# Fitting a minibinder to an Hpt domain

A phenylalanine lies among leucines on the helical surface of our target, an Hpt domain-containing protein from Neglectibacter. Lysines, an arginine and a tyrosine border this oily patch, and a 72-residue minibinder lays its second and third helices across it.

Target: MDLKSCYTAFGGDYEEVLGRLYSEKLVKKFLLKFLEDKSFEAMVQAWKEGNGEEAFRMAHTLKGVCQNLGIARLGASGAKLSDLFRGGTIPPESGAVIAAAEEEYAQTRQAIETYRAETENL

Starting binder: MSLKEIVEKLAELMRVEAEKISDPSRREQVQGVLDLIYFFLRQSDDDDDDDEEVFEDVADVLWRVFQKFFAD

The predicted pose of the binder on its target:
């Protein structure tokens, strides 16, 4: 799997991030750092605890990280969750949006992990 | 001063200059690149040799951004 195919797999915009960084090497390096980002897990944990203010902060962080890295599909879910949690609220529909975002997050991580494993074995 | 610290200082100087860009589209393009660089720096380890090589490439990105958006 090459880097562009990795972006296709998680519904990303490879050309956008390449245009920012001018280098596939940098896009690869920055994308791999996403595996260390904890904002999604922190957002879900805050949502489970009923902490709408923390859930908002983490959704907003996730949105920004995804937008800057070209992780477009998950980033759109992050933006939606950020809007839902704004003002510290947890609307009833949040659970459905979280469930969809969990699937997108798993797909994103799996694609990046597969890419990393294939490039590290070469 | 480490290459990471140099890059951090260059990025901060450019962030200050980016606020002076009047065209919102150009300003947002510069800010998006800087936000990515901060995301990377926040998660980078000074002692990682692989990260050190990347800091040189990040400095090149900052220079290219400077040339594109600030040089006449």

Nothing here is measured: the structures and binding effects all come from computational prediction. Each design makes one or two swaps in the template, meaning the best binder so far, and is judged against it.

## Helix 3 beside the target's Tyr22

The V61D swap is predicted to compromise affinity severely. The binder's Val61 only grazes the target's Arg20, Leu21, Tyr22 and Leu26, yet with aspartate there, no reliable complex emerges. A likely reason is the cost of stripping water from a charge in these largely nonpolar surroundings.

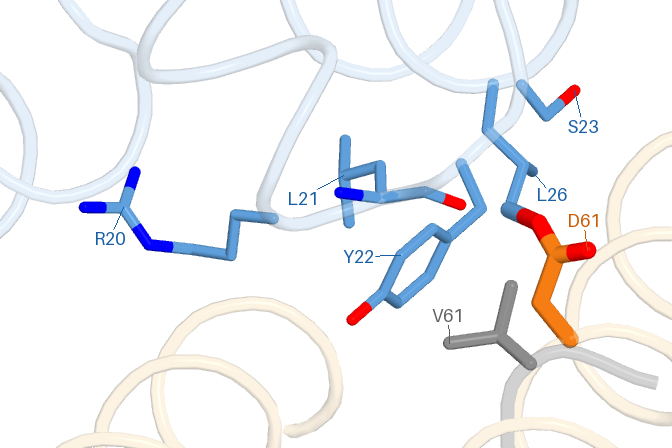
V61D near the target's Arg20, Leu21, Tyr22 and Leu26, with the old side chain gray, the new one orange and target residues blue. Only one of the repeated predictions is pictured each time, with dashes for its possible hydrogen bonds; some don't hold up in repeat predictions, and the text doesn't count them.

## Helix 2 beside the target's Lys33

Incorporating Q43L is expected to boost affinity greatly. The binder's Gln43 makes a backbone hydrogen bond to the target's Lys33. Leucine keeps it and adds packing against the target's Lys33, Glu36 and Asp37. Charged residues have carbon-rich stems, and leucine probably benefits from covering them. This design becomes the template.

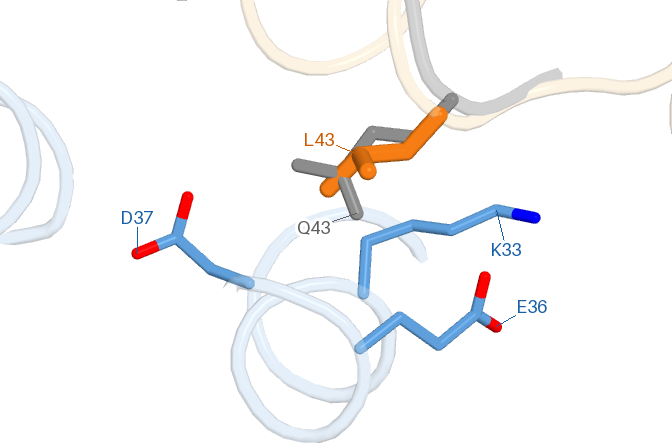
Q43L beside the target's Lys33, Glu36 and Asp37.

## The middle of helix 3

With V54I and V58A, the modelled binder holds the target far less firmly. Ile54 rests on the target's Lys29 as valine does, but Ala58 no longer reaches the target's Phe30 and merely brushes Leu26. The binder's Leu43 also loses its hydrogen bond, and new contacts elsewhere fail to compensate. Uncovering Phe30 may be the problem, though either swap could contribute.

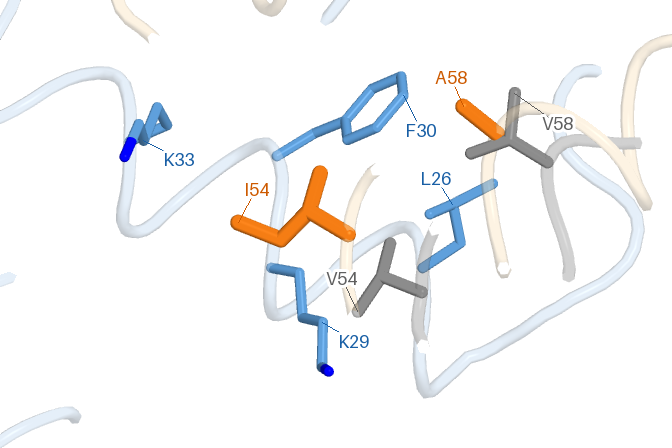
V54I and V58A against the target's Leu26, Lys29, Phe30 and Lys33.

After E53N, the predicted interface is plausibly as stable as before. Both glutamate and asparagine only skim the target's Lys25, so the lost negative charge seems to matter little. The template keeps Glu53.

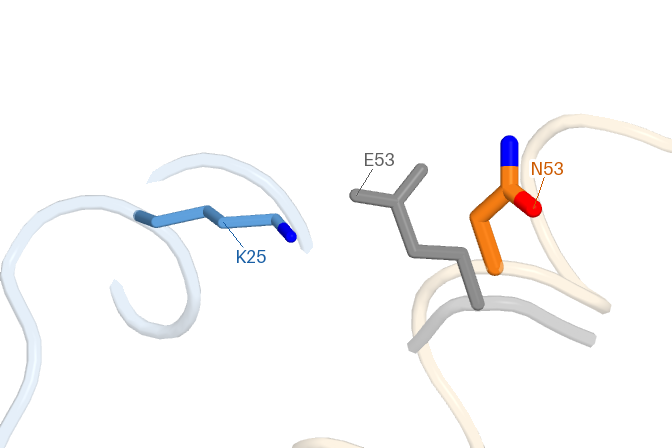
E53N near the target's Lys25.

## Helix 2 over the target's Phe30

For the G32N and F40D variant, we'd expect binding to be far weaker than the template's. The binder's Gly32 hardly meets the target's Asn68, whereas Phe40 presses against the target's Phe30 and Lys33. After the swaps, the model cannot place the binder with confidence. Trading an aromatic ring for a charge beside Phe30 looks costly, but Asn32 may share the blame.

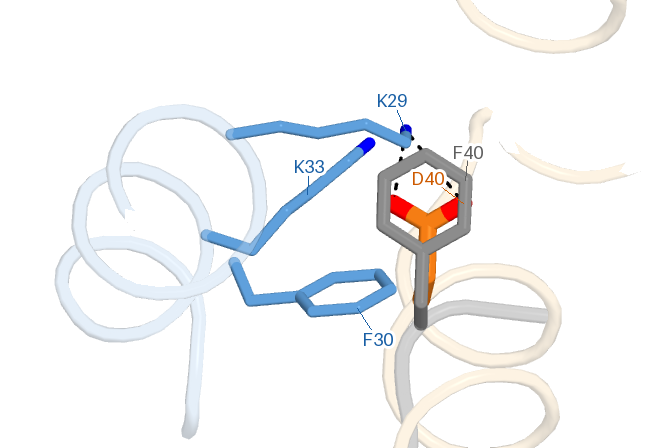
F40D by the target's Lys29, Phe30 and Lys33.

The V33A and F40Y pair lowers predicted affinity. The binder's Val33 leans on the target's Arg20, which alanine scarcely reaches. Tyr40 keeps the ring's contacts with the target's Phe30 and Lys33 and adds Lys29, while the binder's Val61 slips off the target's Leu21. Either the lost packing or a poorly accommodated hydroxyl could be responsible.

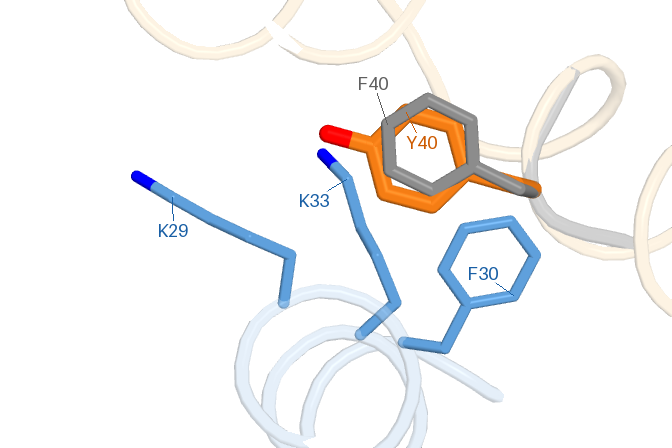
F40Y by the target's Lys29, Phe30 and Lys33.

Incorporating F40T and L43Q is expected to reduce affinity sharply. No dependable complex forms to replace the template's packing on the target's Phe30, Lys33, Glu36 and Asp37. Restoring Gln43 undoes the earlier gain, but the starting binder docks with that glutamine. The further collapse therefore points to Thr40, probably too small and polar to replace the ring.

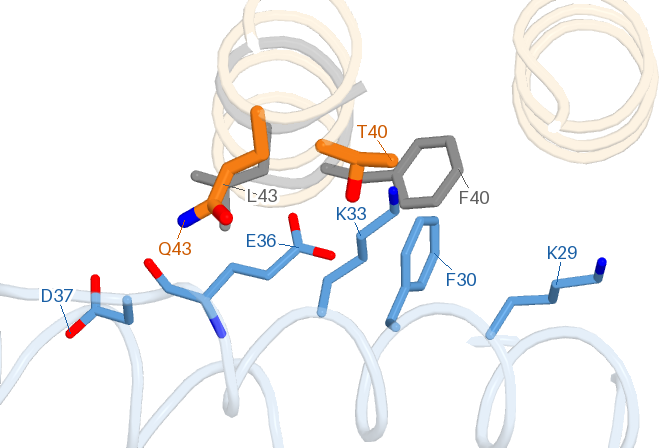
F40T and L43Q near the target's Phe30, Lys33, Glu36 and Asp37.

With V33I and L43F, the binder is predicted to grip the target much less firmly. Ile33 still meets the target's Arg20, and Phe43 keeps leucine's hydrogen bond and packing partners. The binder's Phe39 even gains the target's Phe34. These contacts don't explain the drop, and neither larger side chain can be singled out.

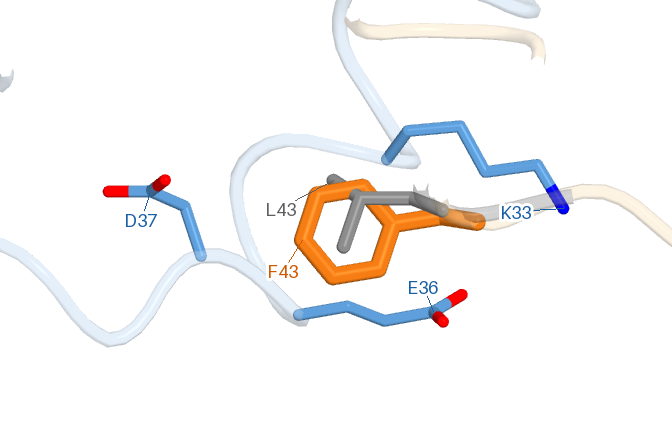
L43F beside the target's Lys33, Glu36 and Asp37.

## The rim at the target's Lys25

The modelled interface after E53A is plausibly just as stable. Alanine, like glutamate, makes only glancing contact with the target's Lys25. Together with the asparagine result, this suggests a tolerant position at the binder's edge. Glu53 stays.

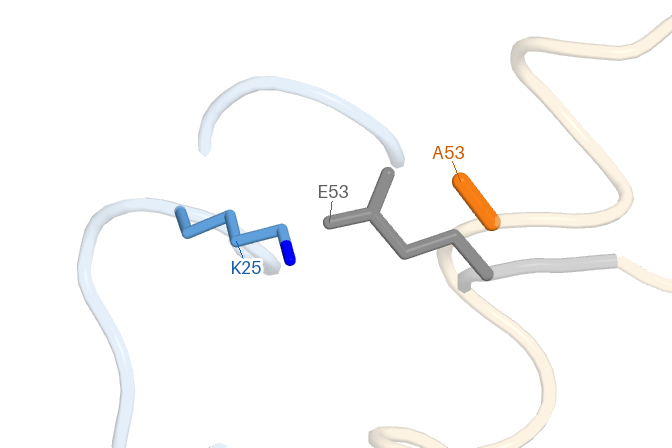
E53A near the target's Lys25.

## Between the target's Arg20 and Phe30

For the G32A and V58I variant, we'd expect stronger binding than the template's. Where glycine only brushes the target's Asn68, Ala32 settles against the target's Arg20. Ile58 keeps valine's contact with the target's Phe30, and the binder's Phe39 picks up the target's Phe34. Alanine favors a helix more than glycine does, and isoleucine may fill space better, but their contributions can't be separated. Both swaps join the template.

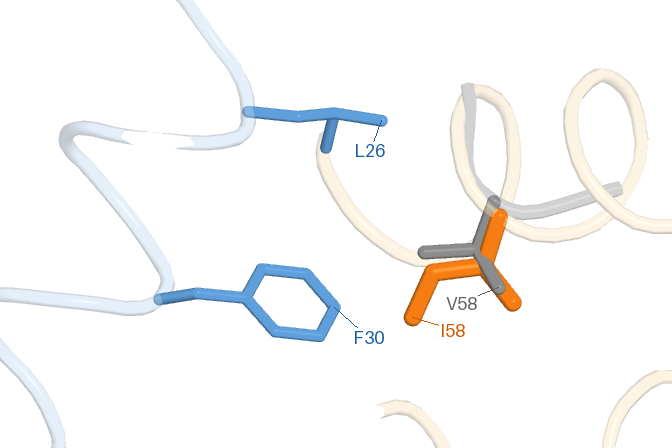
V58I against the target's Leu26 and Phe30.

## Helix 2 along the target's Val65 and Asn68

The D35Y swap leaves predicted affinity about the same. The binder's Asp35 hardly reaches the target's Asn68. Tyrosine spreads over the target's Gly64, Val65 and Asn68 and hydrogen-bonds to the Val65 backbone. However, the binder's Leu43 loses its hydrogen bond and Val61 leaves the target's Leu21, so gains and losses may cancel. The swap is not kept.

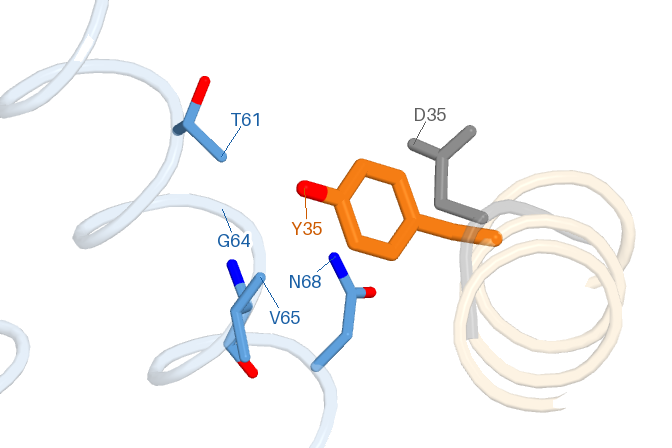
D35Y near the target's Gly64, Val65 and Asn68.

Incorporating E28A and F39W is not expected to alter affinity. Binder position 28 has no lasting target contact as either residue. Trp39 keeps phenylalanine's partners, the target's Lys33, Phe34, Asp37, Val65 and Leu69, and adds Phe30 plus a hydrogen bond to Asp37. Perhaps offsetting this, the binder's Arg42 loses its salt bridge to Asp37, and Leu43 loses its hydrogen bond and its contact with the target's Glu36. The template is unchanged.

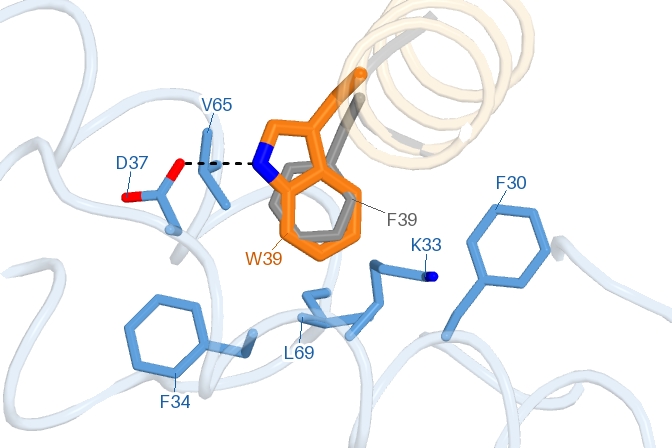
F39W among the target's Phe30, Lys33, Phe34, Asp37, Val65 and Leu69.

## The target's leucines and their neighbors

With L36G, the modelled binder holds on far less firmly. Its Leu36 nestles among the target's Leu21, Phe30, Asn68 and Leu69, while glycine keeps only faint contact with Phe30 and Asn68. The binder's Ala32 also comes off the target's Arg20. Removing the side chain probably leaves a hollow in the center of the interface and may loosen the helix too.

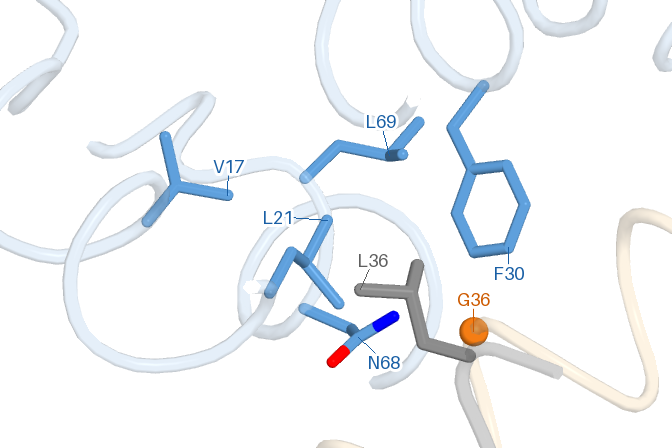
L36G among the target's Leu21, Phe30, Asn68 and Leu69.

After V61L, the predicted interface is plausibly as stable as the template's. The binder's Val61 now rests on the target's Leu21 and Tyr22, and leucine extends that contact to Leu26. Given the aspartate result, nonpolar character seems to count for more here than exact size. Valine remains.

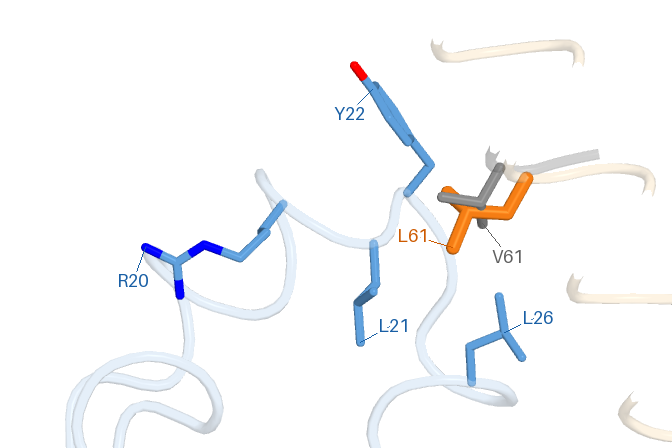
V61L near the target's Leu21, Tyr22 and Leu26.

For the F39I variant, we'd expect much weaker binding than the template's. Of phenylalanine's partners on the target, isoleucine keeps Val65 but gives up Lys33, Phe34, Asp37 and Leu69, touching Asn68 instead. The binder's Leu43 and Val61 lose contacts too, and a new salt bridge from its Asp48 to the target's Lys33 is no rescue. Since tryptophan is tolerated, this spot appears to need the reach of an aromatic ring.

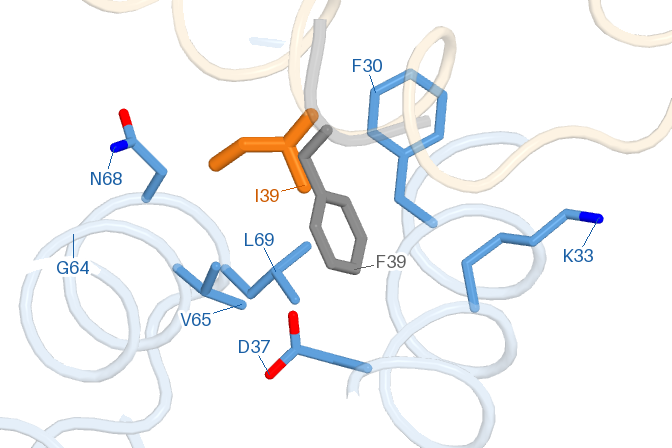
F39I among the target's Lys33, Asp37, Val65, Asn68 and Leu69.

## The flanks of helix 3

The V54T and R64K pair is predicted to spare affinity. The binder's Val54 lies against the target's Lys29, while the similarly shaped threonine only grazes Leu26, Lys29 and Phe30. Lys64 rests on the target's Tyr22 as arginine does, and the binder's Val61 loses the target's Leu21. These conservative swaps seem tolerable together, but neither is carried forward.

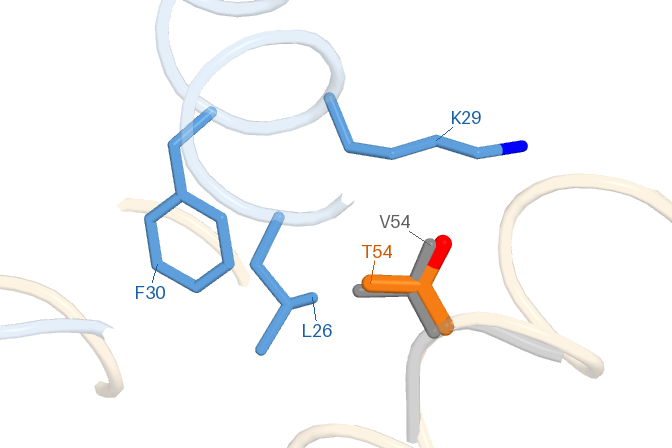
V54T near the target's Leu26, Lys29 and Phe30.

## What this target wants

The best design carries G32A, Q43L and V58I. It has a confidently modelled interface and is predicted to bind far better than the starting binder.

Final binder: MSLKEIVEKLAELMRVEAEKISDPSRREQVQAVLDLIYFFLRLSDDDDDDDEEVFEDIADVLWRVFQKFFAD

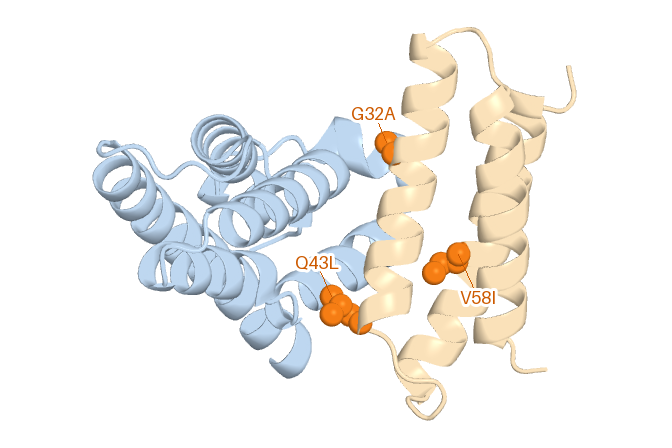
The final complex, with the target pale blue, the binder pale orange and side chains that differ from the start shown as orange spheres.

The predictions favor a nonpolar face on helix 2. On the binder, that means Leu36 in the patch around the target's Leu21, Phe30 and Leu69, an aromatic ring at 39, Phe40 against the target's Phe30, and Leu43 over the stems of the target's Lys33, Glu36 and Asp37. The binder's Ala32 and Val33 cover the target's Arg20, with Ala32 favored in combination with Ile58.

On helix 3, they favor that isoleucine against the target's Phe30, and valine or leucine at 61. Around the edge, the binder's Arg42 forms a modelled salt bridge with the target's Asp37, Asp51 with Lys33, and Glu53 and Asp57 with Lys25, although position 53 tolerates losing its charge.

The predictions argue against a negative charge at binder position 61, glycine at 36, isoleucine at 39 and, with less certainty, small polar residues at 40. Nor do they reward bulk for its own sake: larger side chains at 35, 39 and 61 add contacts without improving expected binding.